Mutating a minibinder against a PIN family toxin component

The starting design was an 85-residue minibinder that lay with its third helix against a largely helical face of the target, a putative PIN family toxin component of a toxin-antitoxin system.

Target sequence: MALKRIVIDTCVIESALRSRLGASFQILKNINRNRFRFGISVPLYLEYESRIEMLFNSHLLKVSQKAKDAILKALVFYADEVPIFYRIRPNLKDENDNMVFECAANYNSDYILTHNIKDFRKSELALYHFMVISPGVFVKEVLHG

Starting design: MLERLIKAIADFLDMSEEEFKSLGFKFELDGDTLTLEGEDGDVEHEATLTLDGDMTIESDSDDISDDFYALVWLISLAFVRFAQQ

The predicted pose of the binder on its target:
């Protein structure tokens, strides 16, 4: 059985931690279920860490310090580590989007999951085989399909 | 069995076994099912966790705190991991 490989944009991680009711949480809930593989590069991990710390310090993530640290450890534990062999600059305006794209290319991903699909709608995306889709589409068409 | 599971959960959460026990969770392991009871403020909840990774929190209240829910989710991940060893 060939598992799909995904890269998860930081906004999806944030949505999953802020709401238990959406597709983003369904993805996070399933990271240990052998239903897909997800990749994290060092730059992407640092972005996850920064965003989670910001949410915690701003009281938008209302969990204990121990739970916050454990969430980060769980993501690293279940992720594939993606070394960056090929520096890729697709000229996206947001450098965080460039990091996600670069991770996906180096991981040989099937999908990038994001809420901001239009931020990835550039002509350069046509050079790569992965698709940029929402968490909702992924849950409906890939997890449940 | 149960004592080794509690230690494994504590290790996964990066807590000493004493720290974890101080949280006051009460566990019952029956085959593939881990049932836990825990306090969330003044309210006690019961969670049922399976080796398939399913988790259910039963409560007469909609007031399950984010921290309690996150801890139960992390315990579920640790339980599945423990069973795979």
């Amino acid at each position: 059985m060939a598992l799909k490989r995904i890269v998860i944009d930081t906004c999806v991680i944030e949505s999953a931690l802020r709401s238990r009711l959406g597709a983003s949480f369904q993805i996070l809930k399933n990271i240990n279920r052998n239903r897909f593989r997800f990749g994290i590069s060092v730059p992407l991990y640092l972005e996850y860490e920064s965003r989670i710390e910001m949410l915690f310090n701003s009281h938008l993530l209302k969990v204990s310090q121990k739970a916050k640290d454990a969430i980060l450890k769980a993501l690293v534990f279940y992720a594939d580590e993606v070394p960056i062999f090929y520096r890729i600059r697709p000229n996206l305006k947001d450098e965080n989007d460039n990091m996600v794209f670069e991770c996906a290319a180096n991981y040989n991903s099937d999908y990038i999951l994001t809420h901001n699909i239009k931020d990835f709608r550039k002509s350069e995306l046509a050079l790569y085989h992965f698709m940029v889709i929402s968490p909702g589409v992924f849950v409906k068409e890939v997890l449940h399909g | 069995m149960l004592e080794r599971l509690i230690k494994a959960i504590a290790d996964f959460l990066d807590m000493s076994e004493e720290e974890f026990k101080s949280l006051g969770f009460k566990f019952e392991l029956d085959g593939d099912t881990l049932t836990l009871e825990g306090e969330d403020g003044d309210v006690e909840h019961e969670a049922t966790l399976t080796l398939d990774g399913d988790m259910t929190i039963e409560s007469d209240s909609d007031d399950i705190s984010d921290d309690f829910y996150a801890l139960v989710w992390l315990i579920s991940l640790a339980f599945v991991r423990f069973a795979q060893q």

All structures and binding outcomes here came from computation, not experiment.

Along that helix, binder Trp73 rested on target Leu28 and Ile71, binder Leu74 on target Ala70, and binder Leu77 on target Asn32 and Tyr78. Polar contacts flanked this hydrophobic centre: the binder's Asp14, Glu19 and Asp66 formed salt bridges with the target's Lys73, Lys66 and Arg20, respectively. Each trial mutated the best design so far, called the parent.

Trial 1 put tyrosine in place of Phe12, glutamate in place of Asp67 and isoleucine in place of Leu74, and ranked worse. In the parent, Asp67 hydrogen-bonded to target Lys62 and Ser64, while Phe12 grazed target Ala74 and Tyr78. The variant could not be placed reliably, so its contacts offered no explanation.

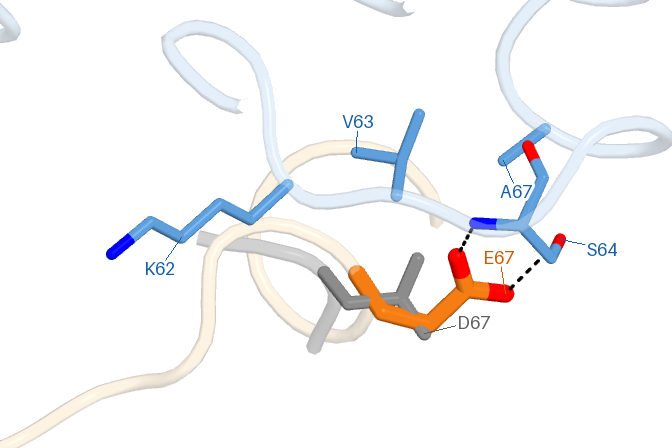
Glutamate in place of Asp67 near target Lys62, Val63 and Ser64, with the old side chain gray, the new one orange and target residues blue. Each close-up shows one of several predicted models, with close polar atoms joined by dashes; some don't hold up in repeat predictions, and the text doesn't count them.

Trial 2, with asparagine in place of Asp66, phenylalanine in place of Trp73 and isoleucine in place of Leu74, was expected to give a weaker binder. No dependable pose emerged. Removing the charge that paired with target Arg20, shrinking the central aromatic ring or putting a beta-branched residue in the helix could each have contributed.

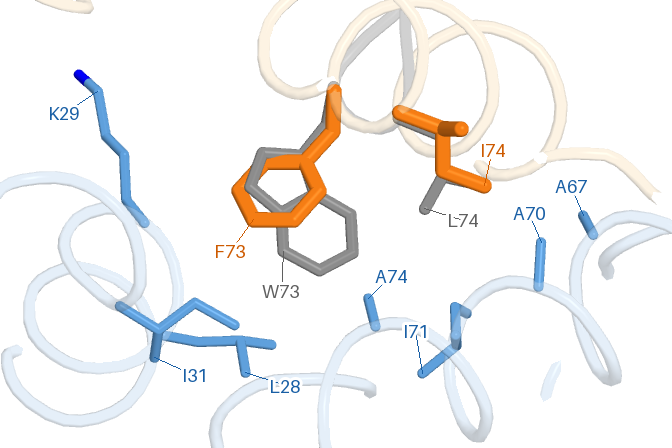
Phenylalanine in place of Trp73 and isoleucine in place of Leu74, overlaid on the parent's pose near target Leu28, Ala70 and Ile71.

In trial 3, arginine in place of Glu19, tyrosine in place of Ser65 and proline in place of Leu71 made the design rank worse. Its position on the target was uncertain. Arginine reversed the charge facing target Lys66, and proline, which lacks a backbone amide hydrogen, may have disrupted the third helix.

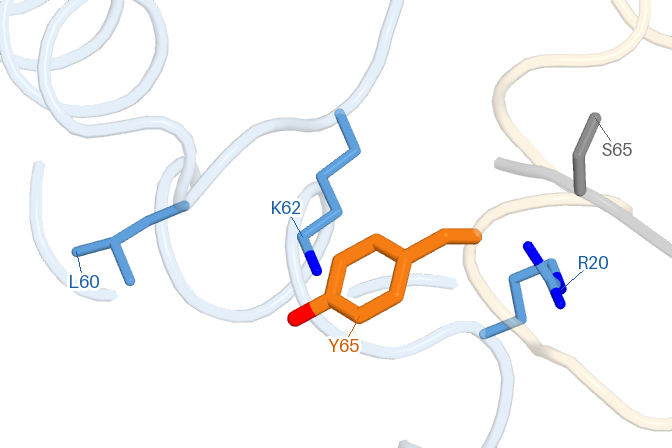
Tyrosine in place of Ser65, overlaid on the parent's pose near target Arg20, Leu60 and Lys62.

Trial 4 put arginine in place of Ile64, glutamate in place of Asp67 and glutamate in place of Val80, and the modelled interface improved. Val80 had only brushed target Asn32, whereas Glu80 hydrogen-bonded to it and formed a salt bridge with target Arg33, a plausible source of the gain. Arg64 made no lasting contact. Glu67 kept the aspartate's contacts, suggesting that it had not been the main problem in trial 1. This design became the parent.

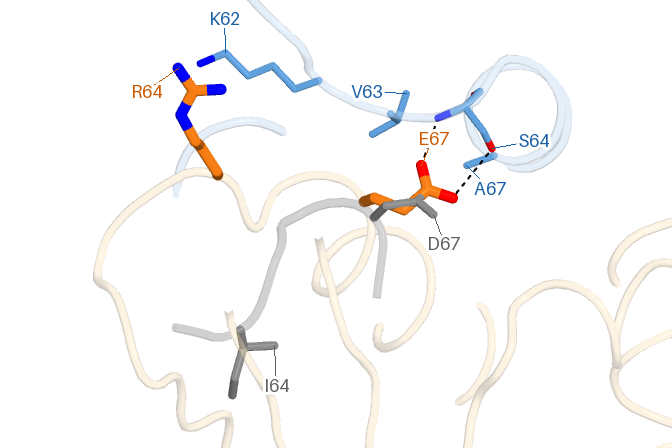
Glutamate in place of Asp67 and arginine in place of Ile64, with target Lys62, Val63 and Ser64.

With valine in place of Ala78 and arginine in place of Gln84, trial 5 ranked better. Neither position touched the target steadily before or after, so the cause was unclear. Elsewhere, binder Phe12 gained packing and a backbone hydrogen bond with target Lys73, while binder Glu19 and Glu80 lost their salt bridges. Both mutations were carried forward.

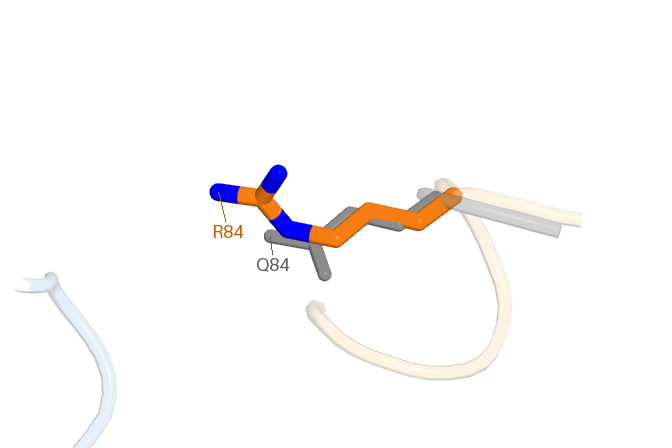
Arginine in place of Gln84, with no target residue near enough to draw.

Trial 6 used methionine in place of Phe12, alanine in place of Leu13 and methionine in place of Arg64, and the modelled interface deteriorated. Met12 still lay against target Ala74 but lost both of phenylalanine's contacts with target Lys73. The other two positions made only glancing contact, so the missing ring was a reasonable suspect.

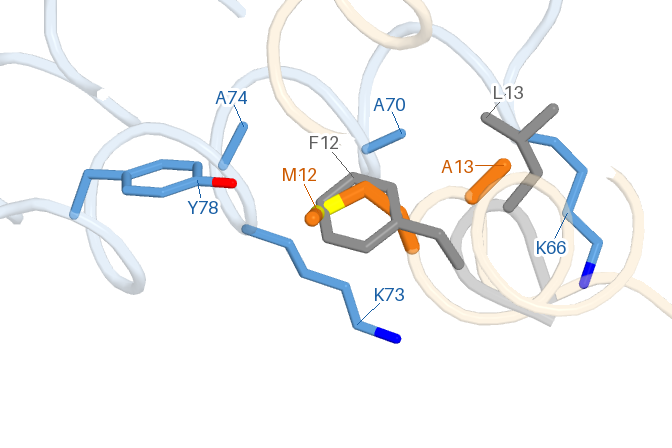
Methionine in place of Phe12 and alanine in place of Leu13, near target Lys66, Ala70, Lys73 and Ala74.

Tryptophan in place of Leu71 and phenylalanine in place of Leu74 ranked worse in trial 7. Binder Trp71 added packing against target Lys66 and Ala67, but Phe74 exchanged leucine's contact with target Ile71 for one with target Ala74. Leucine may have fitted this hydrophobic patch more closely than a flat ring could.

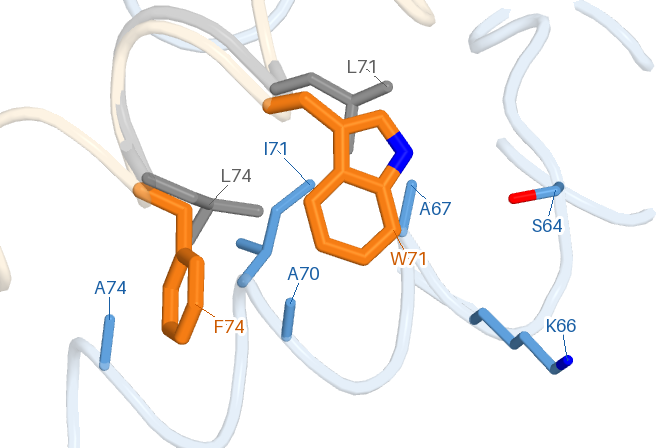
Phenylalanine in place of Leu74 and tryptophan in place of Leu71, near target Lys66, Ala67, Ile71 and Ala74.

Trial 8 put histidine in place of Leu74 and lysine in place of Leu77, and the result was expected to be a far weaker binder. The leucines had covered target Ala70, Ile71, Ile31 and Tyr78. The variant had no reliable pose, perhaps because burying polar or charged groups there would cost them their hydration.

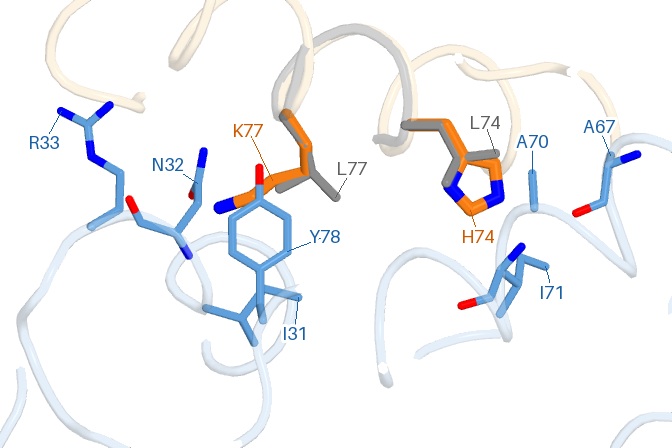
Histidine in place of Leu74 and lysine in place of Leu77, overlaid on the parent's pose near target Ile31, Ile71 and Tyr78.

In trial 9, glutamate in place of Asp14 and tyrosine in place of Arg64 left the ranking essentially unchanged. Glu14 gained a salt bridge with target Lys73, and tyrosine removed a positive charge near target Arg18. Losses elsewhere, including binder Glu67's packing against target Val63 and Ser64, may have offset these changes. The parent was retained.

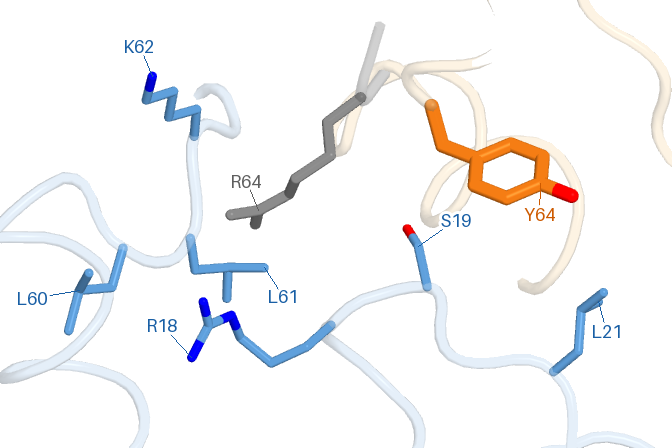
Tyrosine in place of Arg64, with target Arg18, Leu60 and Lys62.

Trial 10, with glycine in place of Asp14, glutamate in place of Asp66 and glutamine in place of Tyr69, was expected to give a stronger binder. Gly14 kept the backbone hydrogen bond to target Lys66, which needed no side chain. The longer Glu66 formed a salt bridge with target Arg18. Tyr69 had hydrogen-bonded to target Arg20, whereas Gln69 bonded to the backbone of target Ala16 and Arg20, suggesting that a flexible amide suited this polar edge. All three mutations entered the parent.

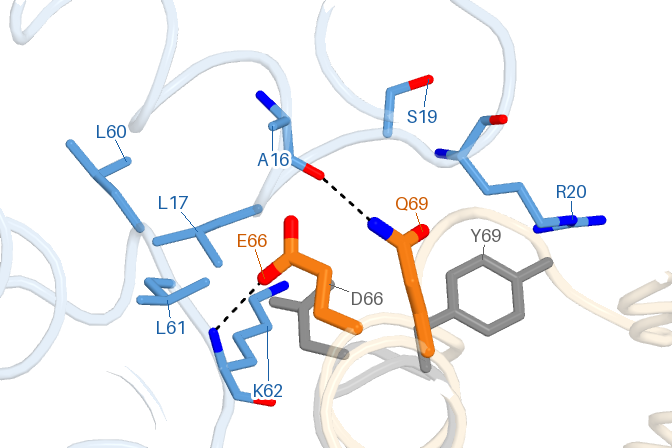
Glutamate in place of Asp66 and glutamine in place of Tyr69, near target Ala16, Arg20 and Lys62.

Trial 11 put tryptophan in place of Met55 and tyrosine in place of Arg81, and ranked far worse. Trp55 still contacted target Phe25 and Lys29, and Tyr81 still met target Phe77. Binder Ile57 lost its contacts with target Arg20, hinting that the rings shifted the fit, but this hardly explained so large a drop.

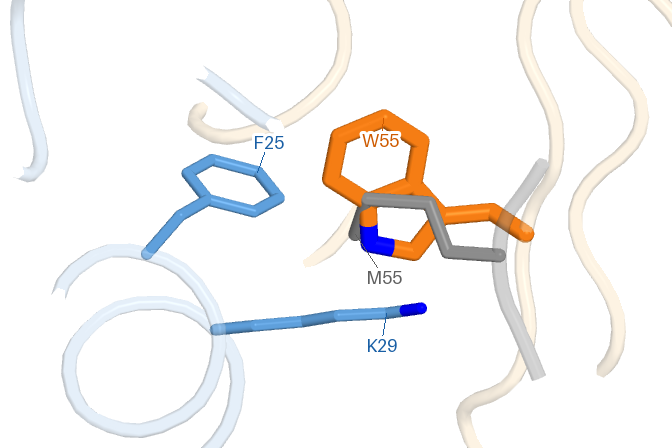
Tryptophan in place of Met55, beside target Phe25 and Lys29.

With leucine in place of Phe12 and histidine in place of Arg84, the modelled interface deteriorated sharply in trial 12. Leu12 only skimmed target Ala70 and Lys73, losing phenylalanine's packing and backbone hydrogen bond. Position 84 remained out of steady contact, so suspicion again fell on the lost ring.

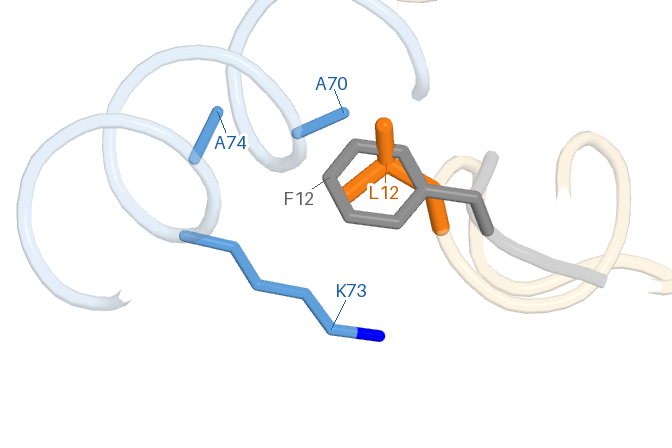
Leucine in place of Phe12, near target Ala70, Lys73 and Ala74.

Trial 13 combined leucine in place of Ala70, phenylalanine in place of Leu74 and tryptophan in place of Leu77, and ranked far worse. No trustworthy pose was found. All three mutations enlarged side chains facing the target around its Ile71 and Tyr78, which may have kept the helix from seating.

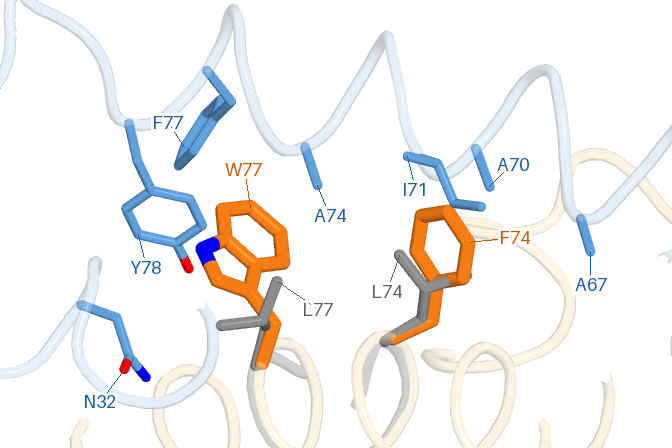
Tryptophan in place of Leu77 and phenylalanine in place of Leu74, overlaid on the parent's pose near target Asn32, Ile71 and Tyr78.

Tyrosine in place of Asp62 and leucine in place of Glu80, in trial 14, were predicted to weaken binding greatly. Asp62 had gained a salt bridge with target Arg20 in trial 10, and Glu80 lay near target Arg33. Removing two acids beside arginines probably hurt, although the variant's placement was too uncertain to show it.

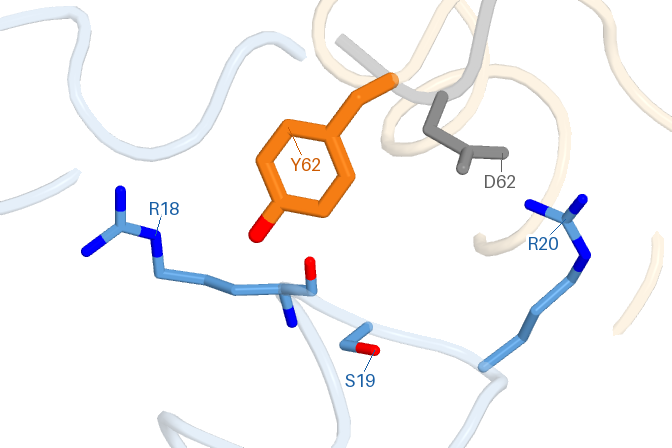
Tyrosine in place of Asp62, overlaid on the parent's pose near target Arg18, Ser19 and Arg20.

Trial 15 put proline in place of Asp52, glutamine in place of Glu67 and asparagine in place of Arg81, and ranked far worse. In the parent, Glu67 hydrogen-bonded to target Ser64, and the long Arg81 side chain lay against target Phe77. Either contact may have suffered, but without a reliable pose the cause stayed unresolved.

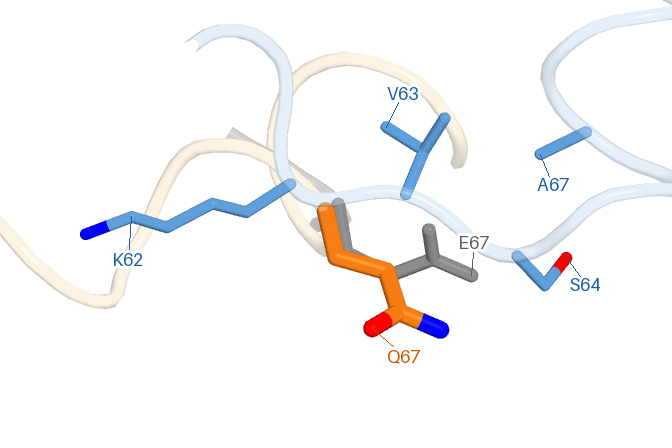
Glutamine in place of Glu67, near target Lys62, Val63 and Ser64.

Trial 16 put tyrosine in place of Met15 and alanine in place of Ser22, and the modelled interface improved. Tyr15 leaned on target Lys66 as methionine had, perhaps offering a broader surface to the lysine's carbon chain, while position 22 had no steady contact. Binder Ile57 lost contacts elsewhere, so the reason for the gain was uncertain. Both mutations were kept.

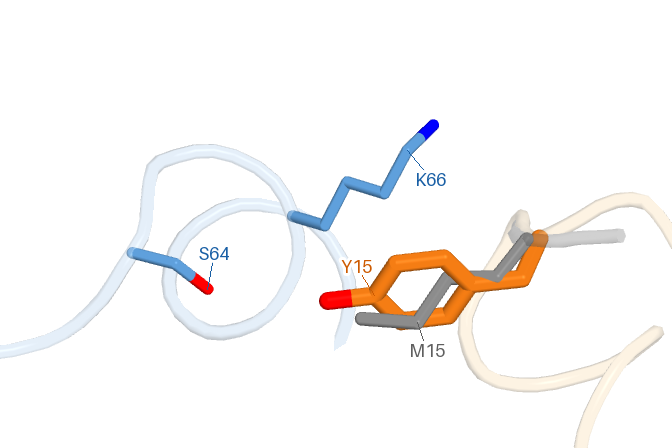
Tyrosine in place of Met15, near target Ser64 and Lys66.

The best design overall carried the mutations of trials 4, 5, 10 and 16. It ranked far better than the start, and its interface was predicted with confidence.

Final design: MLERLIKAIADFLGYSEEEFKALGFKFELDGDTLTLEGEDGDVEHEATLTLDGDMTIESDSDDRSEEFQALVWLISLVFERFARQ

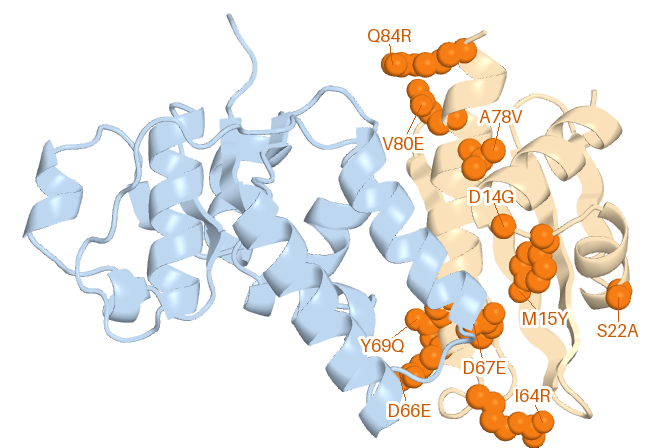
The final complex, with the target pale blue, the binder pale orange and side chains that differ from the start as orange spheres.

The predictions favored a binder helix with a hydrophobic centre: Trp73 against target Phe25, Leu28 and Ile71, Leu74 against target Ala70 and Ile71, and Leu77 against target Ile31 and Tyr78. Around it, they favored aromatic Phe12 and Tyr15 against target Lys73 and Lys66, and the long, flexible Met55 and Arg81 against target Phe25 and Phe77. At the polar rim, they favored Glu66, Glu67 and Gln69 for the target loops bearing Lys62, Ser64 and Arg20.

They disfavored designs with bulkier or polar residues at binder positions 74 and 77, replacements for Phe12, proline within the helix, or fewer acids near the target's arginines. Because every trial combined mutations, each of these preferences remained an inference.